Interviewer: The target is a transcriptional regulator from Liquorilactobacillus hordei, possibly just one domain of it: MKKSTVRKVEDILRDYPKIDRYIEKLEQKARYAAETTTITIDENKALNAFKKQRDVIDDCLNECSKDTEKIIKELYFKRYPQFTLNGIVENHIVSVGHNKAYQLRNNFIEDVAKGMGLYDL

The starting antibody Fv, numbered sequentially along each chain, is: VH: EVKLLESGPGLVAPSESLSITCTISGFPRTSYILSWIRQPPGKGLEWLGVITSGGRKDFNSLFKSRLSITRDNSKSQVFLEMDSLQTDDTAMYYCAKERVGQGIQYWGQGTSVTVSS VL: EIVMTQSPKFMSTSIGDRVNITCKATQNINDELTWYQQKPGQSPQALIFLADNRRTGVPARFTGSGSGTDFTLTINNVKSEDLADYFCLQTDDDPLTFGSGTKLEIK

Designer: All structures and outcomes here are computed predictions, and none has been tested by experiment.

Interviewer: What happens to binding if we go with heavy-chain S31K?

Designer: It is predicted to improve. In CDR-H1, Ser31 hydrogen-bonds to the target's Asp59. Lysine lies against that aspartate and forms a salt bridge, and its positive charge probably suits this acidic stretch of helix. This variant becomes the current lead.

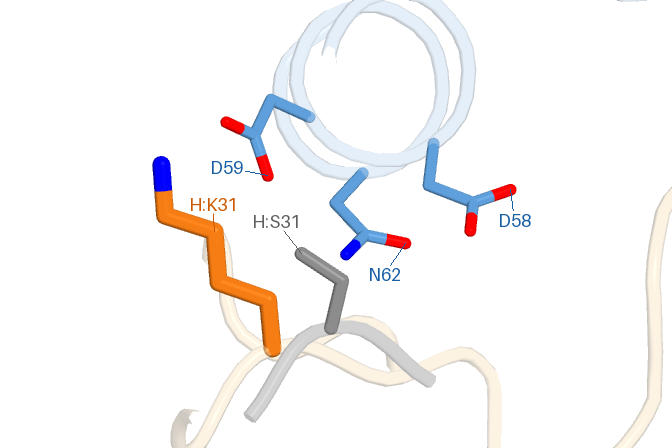
Heavy-chain S31K beside target Asp58, Asp59 and Asn62, with the old side chain gray, the new one orange and the target's residues blue. Only one of the repeated predictions is pictured each time, with dashes for its possible hydrogen bonds; only those that persist from model to model count as bonds in the text.

Interviewer: Does the light-chain D94E variant lose affinity for the target?

Designer: No, predicted affinity is preserved. Either acid at this CDR-L3 position pairs with target Lys66. The longer glutamate also rests against it, but with no overall benefit, so Asp94 stays.

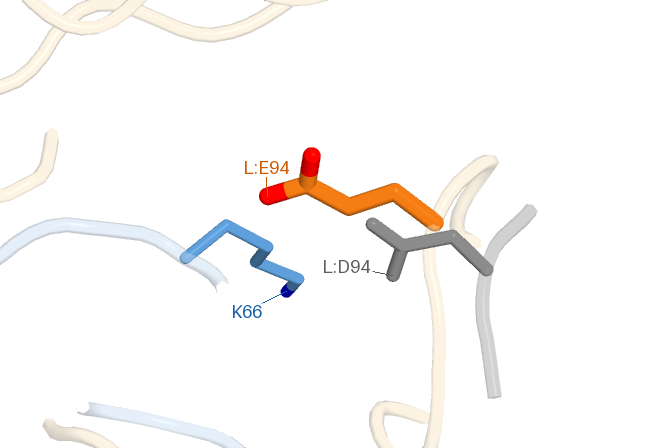
Light-chain D94E with target Lys66.

Interviewer: For heavy-chain R29Y, which way does binding move?

Designer: Neither way, in the prediction. Arg29 in CDR-H1 has a salt bridge to target Asp55, while tyrosine finds no lasting contact. That bridge seems dispensable, but there is no gain, so the arginine remains.

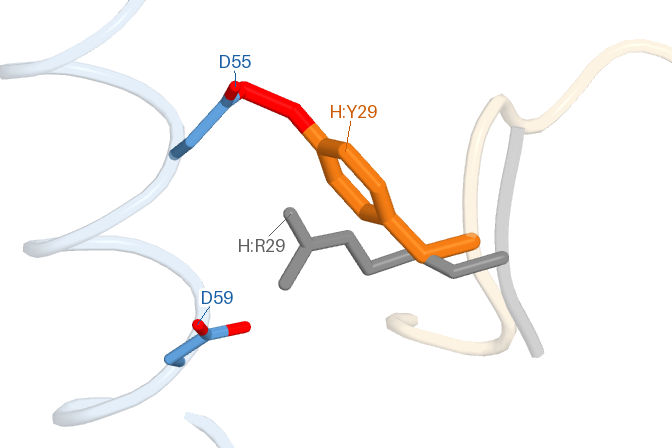
Heavy-chain R29Y with target Asp55 and Asp59.

Interviewer: What if we go with heavy-chain G54Q?

Designer: Predicted binding gets weaker. Gly54 in CDR-H2 only grazes target Asn62 and Glu63. Glutamine settles against Glu63, while nearby heavy-chain Arg56 loses its contacts with target Lys66 and Glu69. A side chain here may disturb the loop, though the contacts don't establish that. We keep glycine.

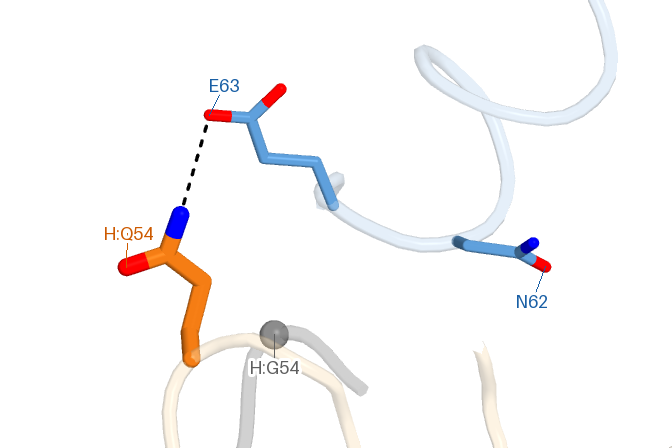
Heavy-chain G54Q with target Asn62 and Glu63.

Interviewer: Does light-chain D31N cost affinity?

Designer: Yes, the predicted loss is large. Asp31 in CDR-L1 forms a salt bridge with Arg79 in a target loop. Asparagine is similar in size but neutral, and hardly reaches target Lys78 or Arg79. Light-chain Leu50 also loses its backbone hydrogen bond to Arg79. The negative charge appears to anchor this region, and Asp31 stays.

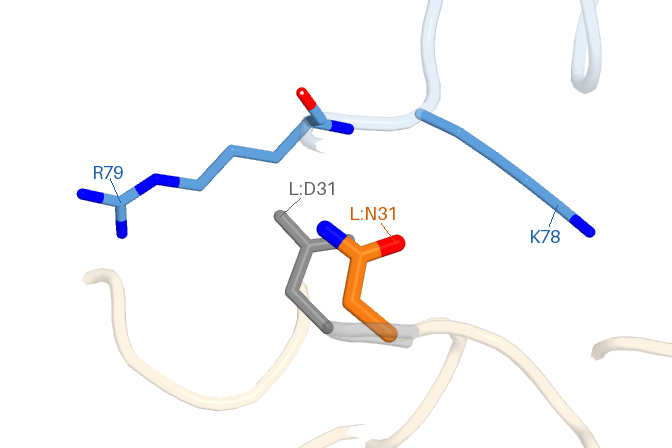
Light-chain D31N with target Lys78 and Arg79.

Interviewer: In which direction does heavy-chain G101N take binding?

Designer: Upward: modelled binding improves. Gly101 in CDR-H3 has no stable contact, whereas asparagine sits against target Phe77, presumably filling unused space. Heavy-chain Gln102 also gains a hydrogen bond to target Asp20, and heavy-chain Ile33 meets target Asn62, though a few other contacts go. The current lead now carries heavy-chain S31K and G101N.

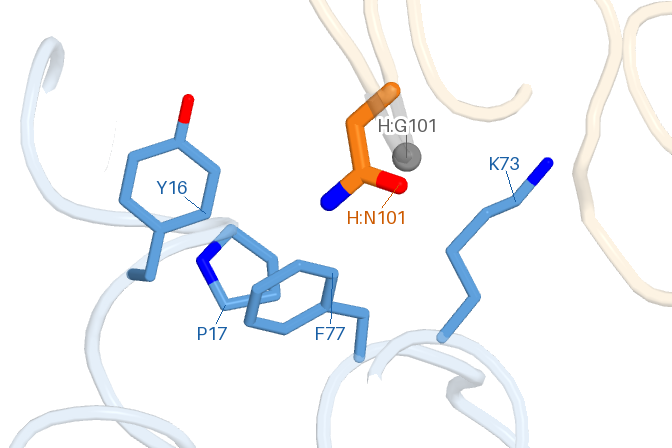
Heavy-chain G101N with target Tyr16, Pro17, Lys73 and Phe77.

Interviewer: What happens with heavy-chain R99Y?

Designer: Binding is expected to weaken. Arg99 in CDR-H3 forms salt bridges with target Asp20 and Asp58, hydrogen-bonds to Tyr16 and lies along Arg54. Tyrosine holds none of these. The paired aspartates likely call for a long, positive side chain, so we retain arginine.

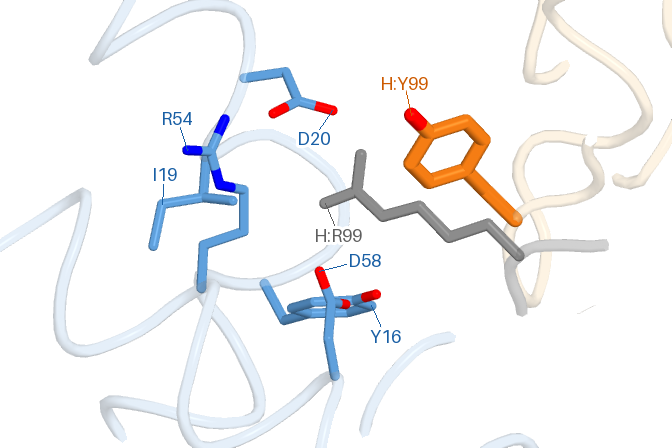
Heavy-chain R99Y with target Tyr16, Ile19, Asp20, Arg54 and Asp58.

Interviewer: Does the light-chain D93A variant lose affinity?

Designer: No, computed affinity holds about level. Alanine gives up the salt bridge between Asp93 in CDR-L3 and target Lys70. That pairing is absent from the starting model, so it may be a loose one that contributes little. The current lead is unchanged.

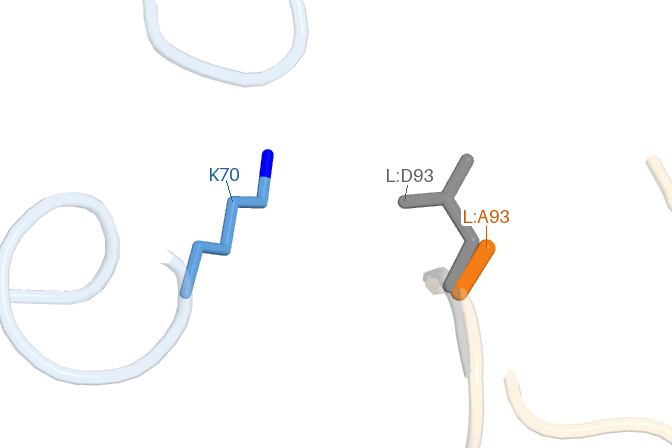
Light-chain D93A with target Lys70.

Interviewer: Which way does binding go with heavy-chain R99S and light-chain D52N together?

Designer: Steeply downward, by prediction. Heavy-chain Ser99 merely brushes target Tyr16, and the bridges from this position to Asp20 and Asp58 are gone. In CDR-L2, Asn52 gives up the bridge that Asp52 makes to target Arg79. Removing charge pairs at separate sites is the likely cause, but this step can't apportion the damage. Neither change is kept.

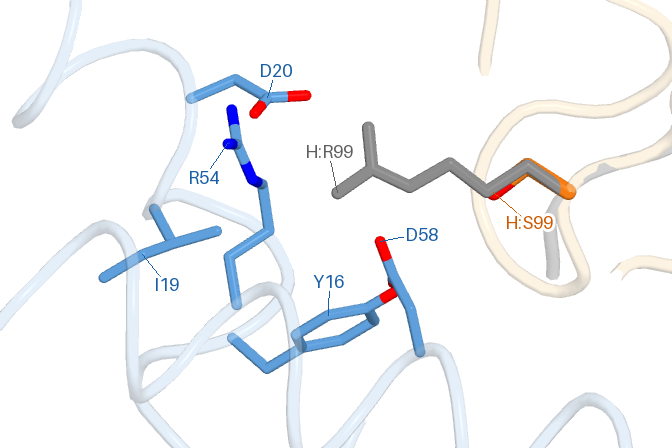
Heavy-chain R99S with target Tyr16, Ile19, Asp20, Arg54 and Asp58.

Interviewer: And if we go with heavy-chain N101L plus light-chain N30D?

Designer: Predicted binding improves. Where heavy-chain Asn101 meets only target Phe77, leucine nestles among Tyr16, Pro17, Lys73 and Phe77, whose rings and carbon chains should welcome a nonpolar partner. In CDR-L1, Asp30 keeps the contact with target Lys78 and the hydrogen bond to Tyr80's backbone. It trades packing against Tyr80 for packing against Arg79, and bonds to that arginine's backbone too. An acid plausibly suits this basic loop.

Neither change can be credited alone, and both enter the current lead. Heavy-chain Arg56 again lets go of target Lys66 and Glu69, so that loss is an incomplete explanation for G54Q.

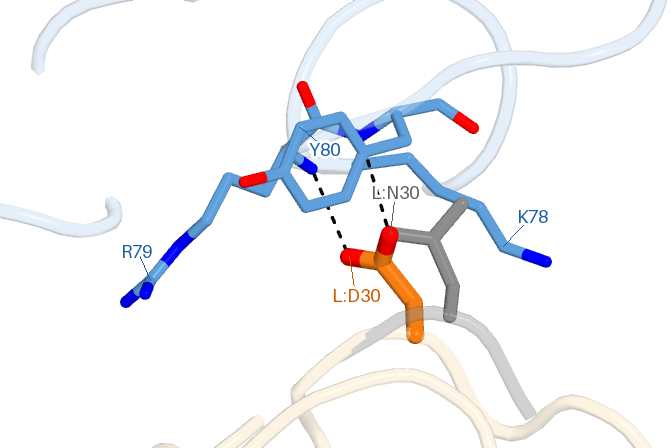
Light-chain N30D with target Lys78, Arg79 and Tyr80.

Interviewer: Does combining light-chain D30E and D31V cost affinity?

Designer: Yes, a great deal in the model. Glu30 keeps the charge but loses the hydrogen bonds to the backbone of target Arg79 and Tyr80, and scarcely meets Lys78. Val31 loses the Arg79 salt bridge, and the antibody shifts on the target. This fits the earlier cost of neutralizing light-chain Asp31, though the glutamate's share is unknown. Both aspartates stay.

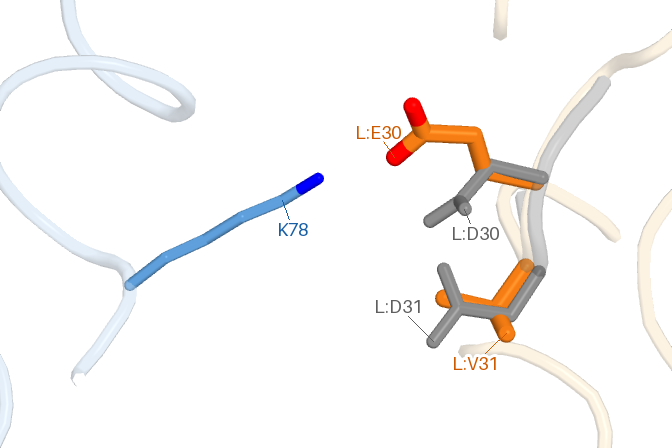
Light-chain D30E and D31V with target Lys78, the old binder overlaid on the new pose.

Interviewer: What is the direction for heavy-chain I33L with L101F?

Designer: Downward: predicted binding deteriorates. In CDR-H1, Leu33 touches target Asn62 just as isoleucine does. Phe101 keeps target Lys73 and Phe77 but leaves Tyr16 and Pro17 for Leu61 and Glu69, and the antibody repositions. The ring may fit less well than leucine, although I33L could contribute. We adopt neither.

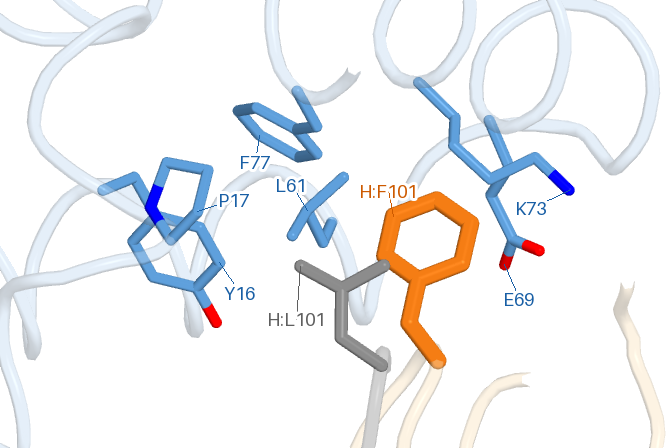
Heavy-chain L101F with target Tyr16, Pro17, Leu61, Glu69, Lys73 and Phe77.

Interviewer: What happens if heavy-chain L101F comes with light-chain T91Y?

Designer: Modelled binding gets weaker. Phe101 makes the same swap of neighbors, and the binding position again moves. In CDR-L3, the backbone hydrogen bond from position 91 switches from target Lys73 to Lys66. The phenylalanine is common to both weakened variants, which makes it suspect, but it is never tried alone. The current lead stands.

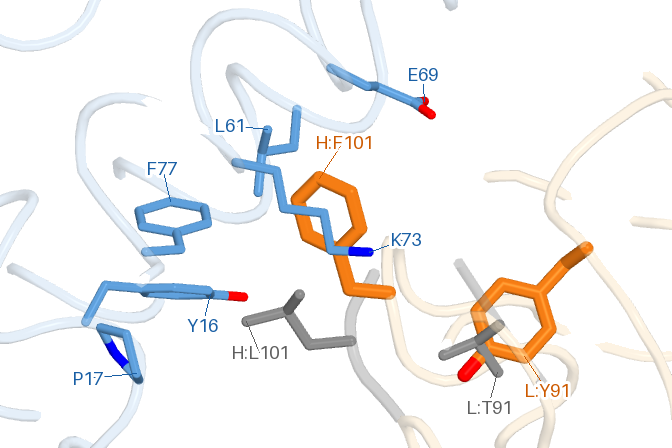
Heavy-chain L101F and light-chain T91Y with target Tyr16, Pro17, Leu61, Glu69, Lys73 and Phe77.

Interviewer: Does heavy-chain K31A lose affinity?

Designer: Yes, predicted affinity falls sharply. In the current lead, Lys31 lies against target Asp59 and Glu63, forms a salt bridge with Glu63 and hydrogen-bonds through its backbone to Asn62. Alanine only skims Asp59 and Asn62, and the antibody shifts. Together with S31K, this suggests that reach and positive charge matter here. Lysine stays.

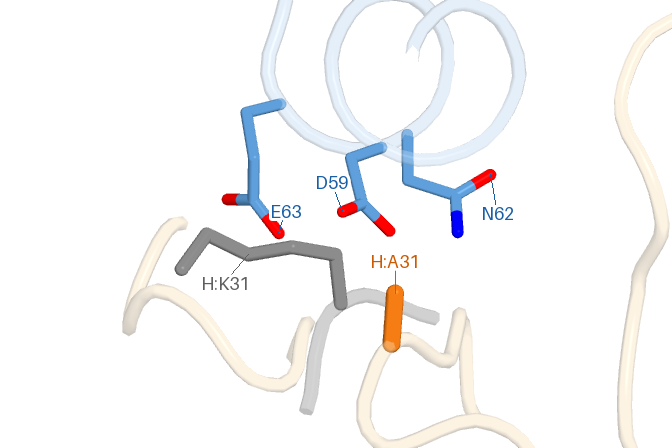
Heavy-chain K31A with target Asp59, Asn62 and Glu63.

Interviewer: Which way does heavy-chain Y32F move binding?

Designer: The prediction shows no real movement. Either ring at this CDR-H1 position makes only glancing contact with target Asn62, so the hydroxyl seems to add little. We keep tyrosine.

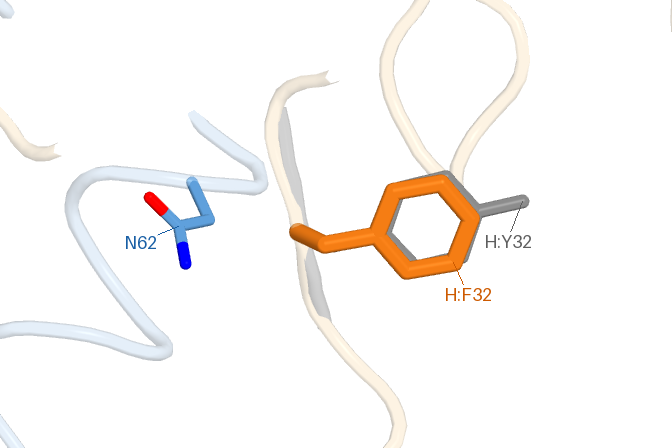
Heavy-chain Y32F with target Asn62.

Interviewer: Which design comes out best overall?

Designer: The one with heavy-chain S31K and G101L, the latter reached through asparagine, plus light-chain N30D. It is predicted to bind far better than the start, with a confidently modelled interface. Its sequence is: VH: EVKLLESGPGLVAPSESLSITCTISGFPRTKYILSWIRQPPGKGLEWLGVITSGGRKDFNSLFKSRLSITRDNSKSQVFLEMDSLQTDDTAMYYCAKERVLQGIQYWGQGTSVTVSS VL: EIVMTQSPKFMSTSIGDRVNITCKATQNIDDELTWYQQKPGQSPQALIFLADNRRTGVPARFTGSGSGTDFTLTINNVKSEDLADYFCLQTDDDPLTFGSGTKLEIK

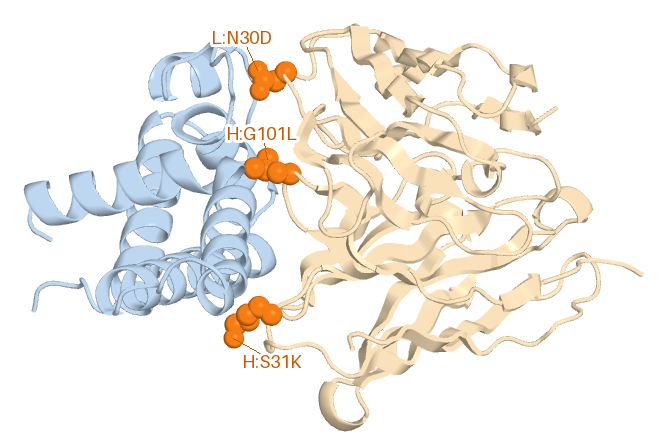
The final complex, with the target pale blue, the binder pale orange and the side chains that differ from the start as orange spheres.

Interviewer: So what does this target want from a binder?

Designer: The predictions favor long, positive heavy-chain side chains facing its acidic helices: Lys31 at target Asp59 and Glu63, and Arg99 at target Asp20 and Asp58. They favor light-chain acids around the target's Lys78 and Arg79 loop, most clearly Asp31, with Asp30 and Asp52 supported only by paired changes. Between these regions, they favor filling the space by target Tyr16, Pro17, Lys73 and Phe77, with the best design placing leucine at heavy-chain 101.

They argue against removing those charges, against glutamine at heavy-chain 54 and, less certainly, against phenylalanine at heavy-chain 101. Heavy-chain 29 and 32 and light-chain 93 and 94 tolerate the changes tried, so a salt bridge in a model does not by itself mark an essential residue.